The target was a putative mobilization protein from Roseibium sp. TrichSKD4, or possibly one domain of it. Its binding site was largely helical, with hydrophobic side chains lying among charged ones.

Target sequence: MDTSTRSDQPETRRIAPDLPTSLSTIRKAVEDSARDRVDTEPVRQALRYVYKHVDKGPMLCKAWFDAQDIANPAHRFEAVRQVENLIRVSAGM

The starting design, an 88-residue minibinder, met this site with its second and third helices.

Starting sequence: SEEEERDRENVRFAATAVEKLAALKAKLLADEGEVSEEDIDEVFDLLKDVMDMLLIAKKSPGPKFIRLFNQAKSLMFEVFDIAIAKDQ

All structures and binding effects described here were computed, and none of the binders was made or tested. Each mutant was built from the best design so far, called the parent, and compared with it.

## Mutant 1

D52N/I84M was predicted to diminish binding. In helix 2, N52 kept the hydrogen bond to target T40, and in helix 3, M84 still lay against target P58, M59 and K62. The cost may have arisen elsewhere, since binder K48 lost its hydrogen bond and binder A83 and D87 lost contact, although other contacts formed.

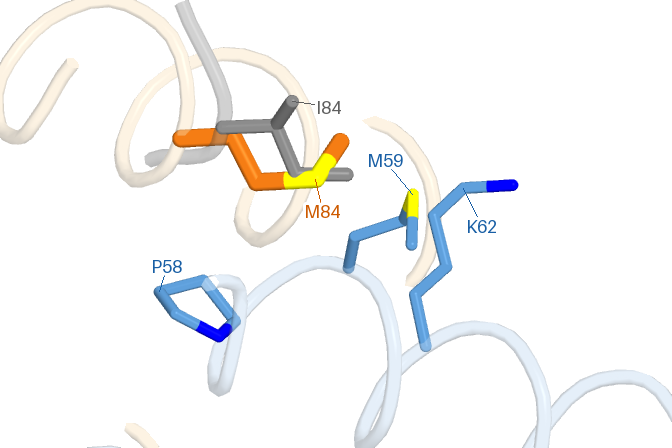
I84M beside target P58, M59 and K62, with the old side chain gray, the new one orange and target residues blue. In every panel, a dashed line is a polar contact in that particular model; the text follows the consensus of the predictions, so the two can differ.

## Mutant 2

K58N/F80N was predicted to be severely damaging, and no reliable complex emerged. Binder K58 had formed a salt bridge with target D36, while F80 had rested on target C61, K62 and F65. Asparagine offers neither the charge nor the broad nonpolar surface, so either substitution could have been responsible.

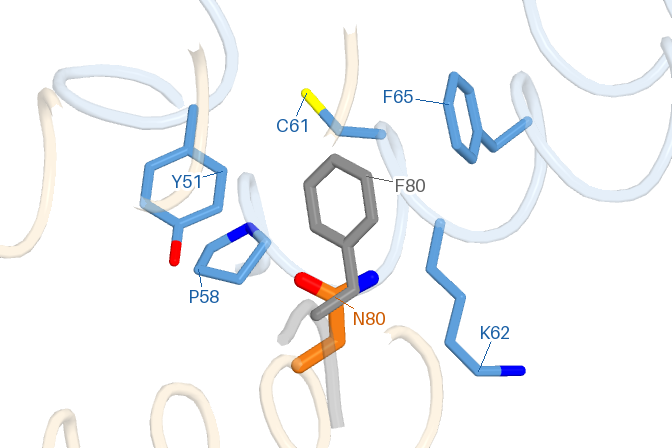
F80N with target Y51, P58, C61, K62 and F65.

## Mutant 3

With K48N/D52W/D87E, the modelled interaction got much weaker. The shorter N48 still hydrogen-bonded to target T40 but no longer reached target E41. Bulky W52 gave up the aspartate's hydrogen bond to T40 and gained little in return, while E87, in helix 3, only grazed target P58.

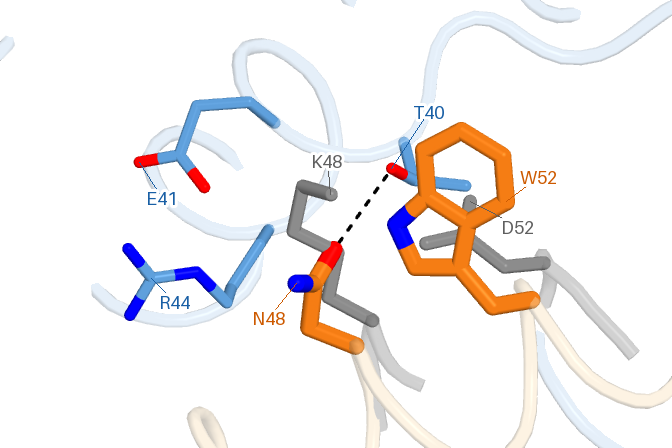
K48N and D52W near target T40, E41 and R44.

## Mutant 4

D81W/D87F was predicted to diminish binding sharply, leaving the binder's placement uncertain. The helix 3 aspartates had met target K62 and P58, respectively. Large aromatic rings may have fitted poorly there, and tryptophan could not replace the salt bridge to K62.

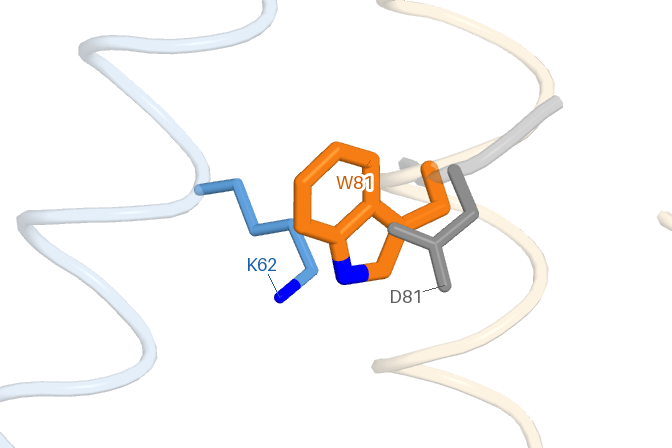
D81W beside target K62, overlaid on the parent's pose.

## Mutant 5

The modelled interaction became far weaker with F44N/K73R, and no dependable arrangement was found. Binder F44, in helix 2, had nestled among target R44, L47, R48, Y51 and C61. Losing this ring was the likelier cause, because arginine preserved the charge with which binder K73 had paired with target D69.

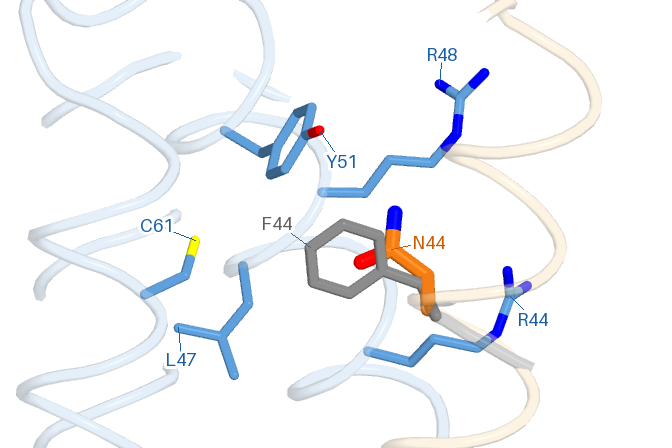
F44N among target R44, L47, R48, Y51 and C61, overlaid on the parent's pose.

## Mutant 6

L47E/I84E was predicted to be highly damaging. The binder shifted, with E47 losing contact with target L47 and E84 retaining only target M59, without P58 or K62. Carboxylates are costly to shield from water, which probably made them poor partners for these largely nonpolar patches.

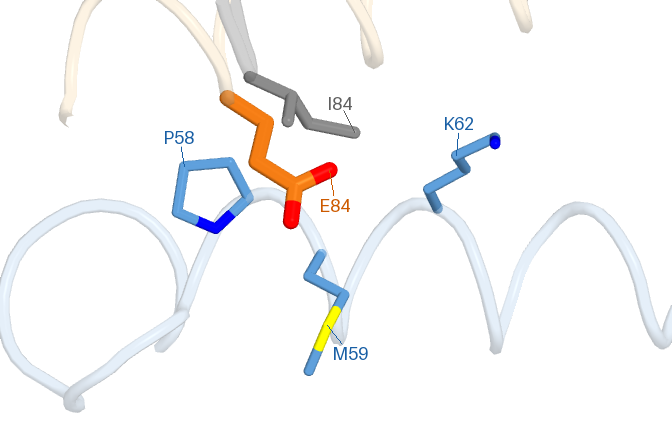
I84E with target P58, M59 and K62.

## Mutant 7

D45L/F77R was predicted to boost binding. In helix 2, L45 exchanged a salt bridge with target R44 for nonpolar contact with it. In helix 3, F77 had touched target F65 and D66; R77 stayed against F65, reached target K62 and formed salt bridges with target D66 and D69. Arginine's hydrocarbon stem and charged tip seemed well matched to this mixed surface, although the substitutions were not separated. This mutant became the parent.

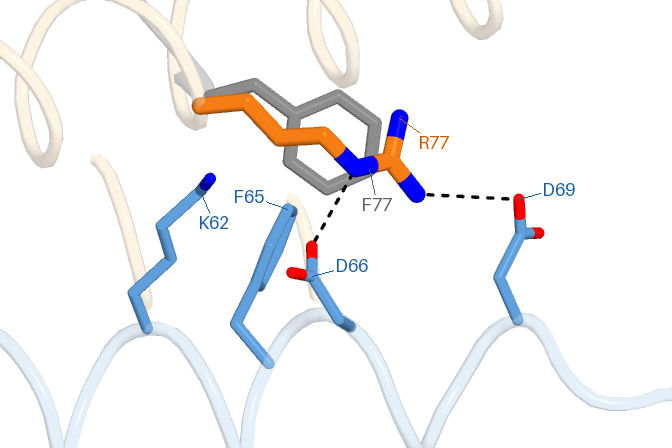
F77R with target K62, F65, D66 and D69.

## Mutant 8

D41E/F44L/K73D was predicted to diminish binding greatly, and the complex could not be modelled with confidence. Binder E41 kept the charge that had paired with target R48, but L44 offered less surface than the ring it replaced. Binder D73 also put a negative charge where lysine had paired with target D69, inviting repulsion.

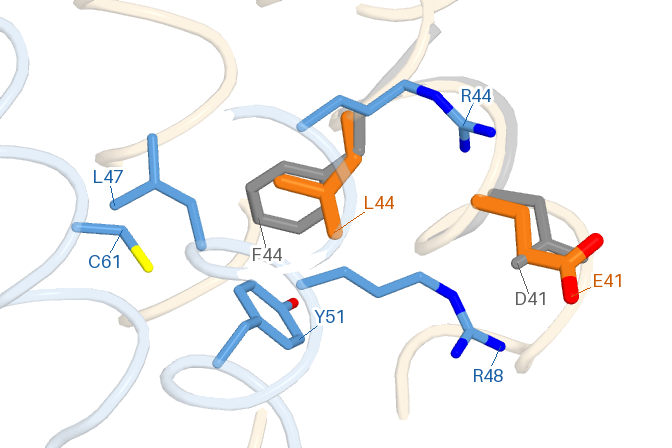
F44L and D41E near target R44, L47, R48, Y51 and C61, overlaid on the parent's pose.

## Mutant 9

The modelled interaction got stronger with L54I/K58R/E78Q. In helix 2, L54 had only brushed target Q68, whereas I54 fitted against target F65, Q68 and D69. Binder R58 kept the salt bridge to target D36 and traded a hydrogen bond to the target backbone at S33 for bonds at Q68 and I70. It also lay against target R76 despite their like charges. Binder Q78, like the glutamate before it, made no lasting contact, so the gain probably came from the other two. All three were carried into the new parent.

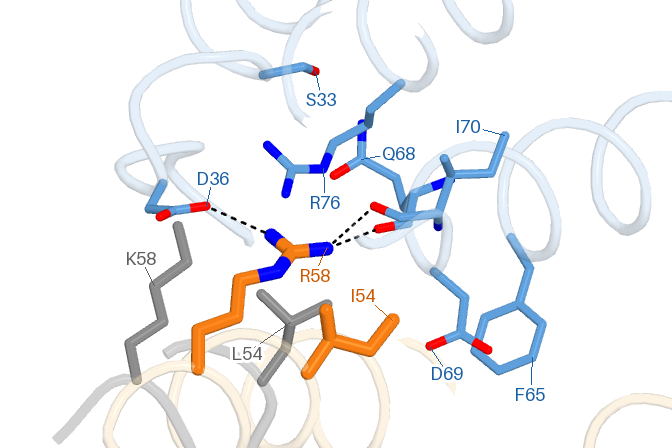
K58R and L54I with target S33, D36, F65, Q68, D69, I70 and R76.

## Mutant 10

L45V/D81S/D87E was predicted to be damaging. The smaller V45 scarcely reached target R44, neutral S81 lost the salt bridge to target K62, and E87 loosened the contact with target P58. Binder I54 and R58 also lost some contacts, so the cost may have been spread widely.

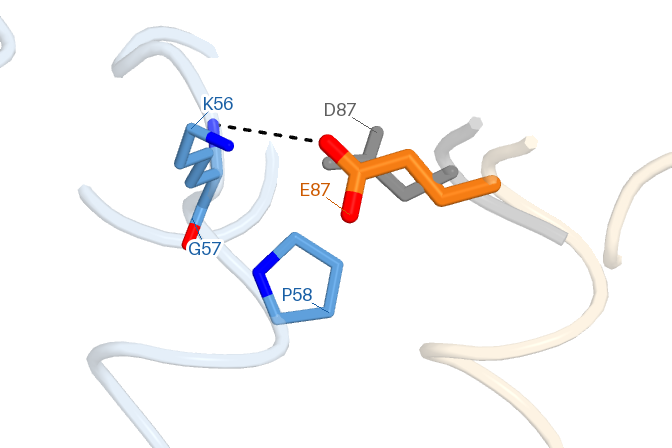
D87E beside target K56, G57 and P58.

## Mutant 11

With L45D/D52E/R77K, the modelled interaction got weaker. Binder D45 restored the salt bridge to target R44, and E52 kept the hydrogen bond to target T40. However, K77 held only target F65 and D69, losing K62 and D66. Arginine's broader tip may have spanned the acidic pair better than lysine's could.

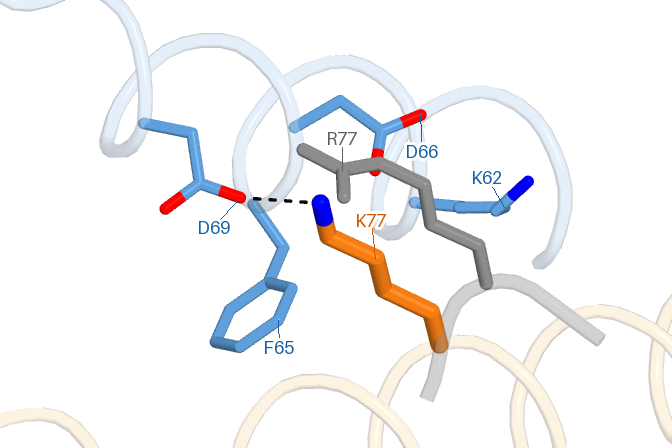
R77K with target K62, F65, D66 and D69.

## Mutant 12

F44Y/L47N/R58N was predicted to be very damaging and gave no trustworthy binding geometry. Binder Y44 added a hydroxyl to a closely surrounded ring, and N47 replaced a leucine that had met target F65. Binder N58 lacked the charge and length with which arginine had engaged target D36 and the nearby backbone. Any of these could have contributed.

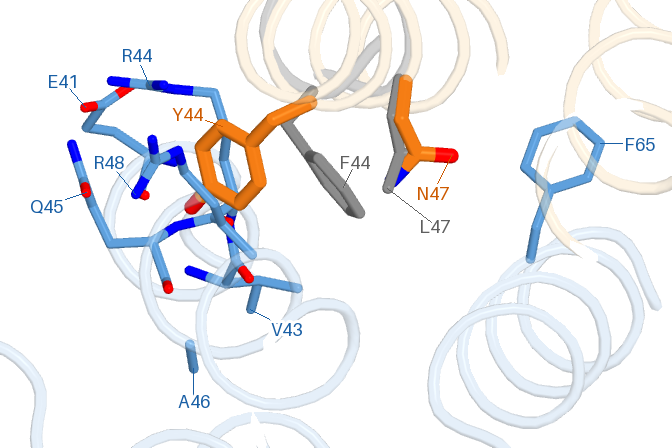
F44Y and L47N near target E41, V43, R44, Q45, A46, R48 and F65, overlaid on the parent's pose.

## Mutant 13

E37K/L45R/D87N was predicted to be tolerated, with little net change. In helix 2, K37 lost the glutamate's salt bridges to target R48 and K52 and sat near the like charge of K52. Binder R45 made only glancing contact with target R44, while N87 still met target P58. The contacts did not explain why these losses cost so little. The parent was retained.

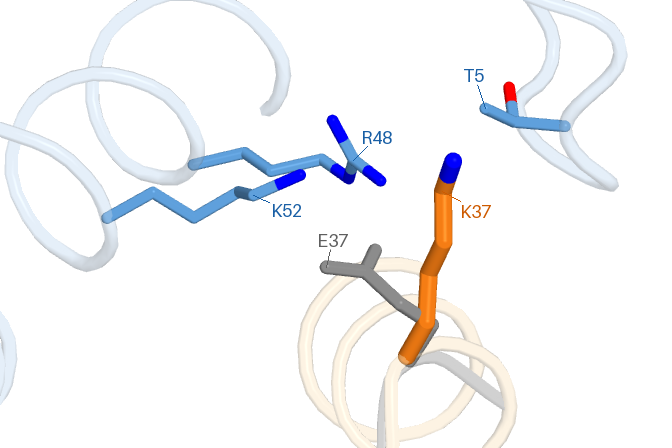
E37K with target T5, R48 and K52.

## Mutant 14

M51H/F80D was predicted to diminish binding drastically, with no convincing complex. Binder M51, in helix 2, had lain against target T40 and V43, and F80 against target C61 and K62. Both substitutions made a nonpolar contact polar, and any attraction between D80 and K62 apparently could not compensate.

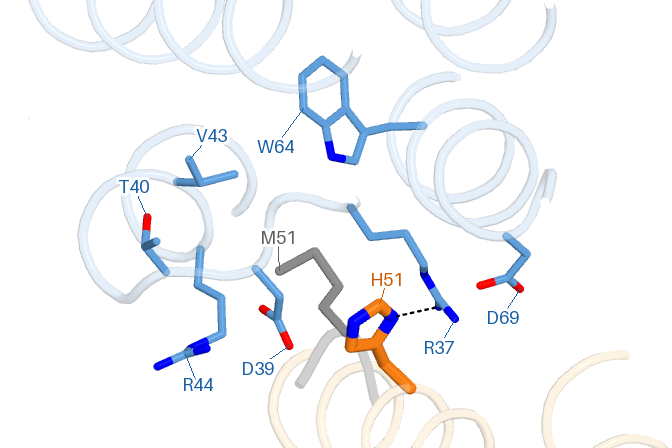
M51H with target R37, D39, T40, V43, R44, W64 and D69.

## Mutant 15

I40N/A83I/I84Y weakened the modelled interaction. Binder N40 gained a hydrogen bond to target Y51 but lost contact with target K52. Although larger than their predecessors, I83 hardly met Y51, and Y84 kept only target M59, losing P58 and K62. Shape seemed to matter more than bulk at this end of helix 3.

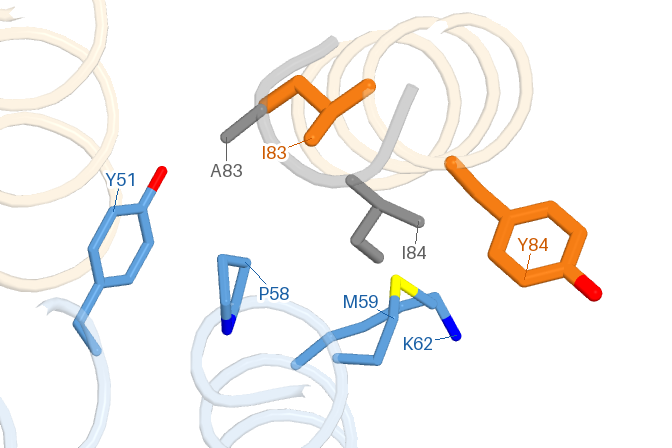
I84Y and A83I with target Y51, P58, M59 and K62.

## Mutant 16

I54H/R58E/I84S was predicted to diminish binding. Binder H54 retained only target Q68, and the small S84 just skimmed target P58 and M59. Binder E58 lost the backbone hydrogen bonds and the salt bridge to target D36, whose charge it now shared.

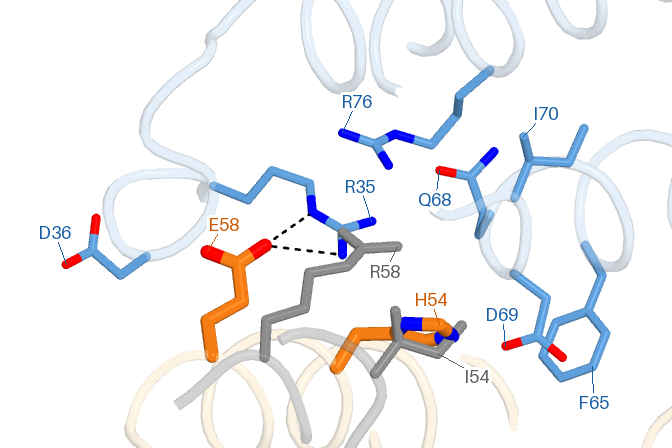
R58E and I54H with target R35, D36, F65, Q68, D69, I70 and R76.

## The final design and its interface

Mutant 9 was the best design overall, carrying D45L/L54I/K58R/F77R/E78Q. Its complex was modelled with confidence, and it was predicted to bind far better than the starting design.

Final sequence: SEEEERDRENVRFAATAVEKLAALKAKLLADEGEVSEEDIDEVFLLLKDVMDMILIARKSPGPKFIRLFNQAKSLMRQVFDIAIAKDQ

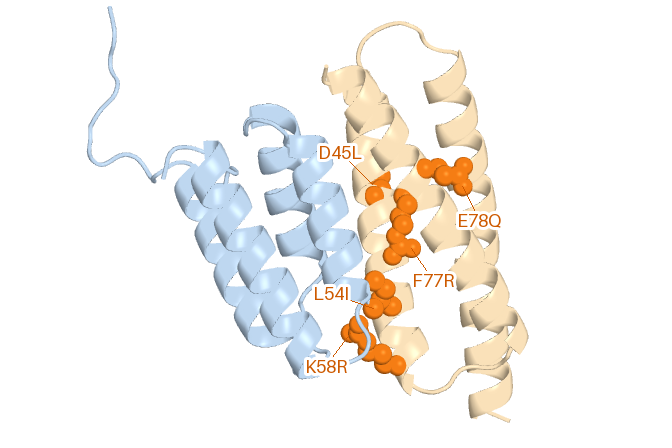
The final complex, with the target pale blue, the binder pale orange and side chains that differ from the start as orange spheres.

The predictions favored a nonpolar center with charged partners around it, though every mutant combined substitutions and individual roles remained inferences. The center called for phenylalanine at binder positions 44 and 80, near target C61, and for nonpolar L47 and I54 against target F65, M51 against target V43, and I84 against target P58 and M59.

Around this center, the models favored binder R58 for target D36 and the backbone of Q68 and I70, and binder R77 for target D66 and D69. Binder K73 supplied a further positive charge for target D69, and binder D81 a negative one for target K62. Binder positions 37, 45 and 87 appeared more forgiving.

The predictions argued against polar or charged residues in the nonpolar center, against replacing binder F44 even with leucine or tyrosine, against acids at binder positions 58 and 73, and against large aromatic rings at binder positions 52, 81 and 84.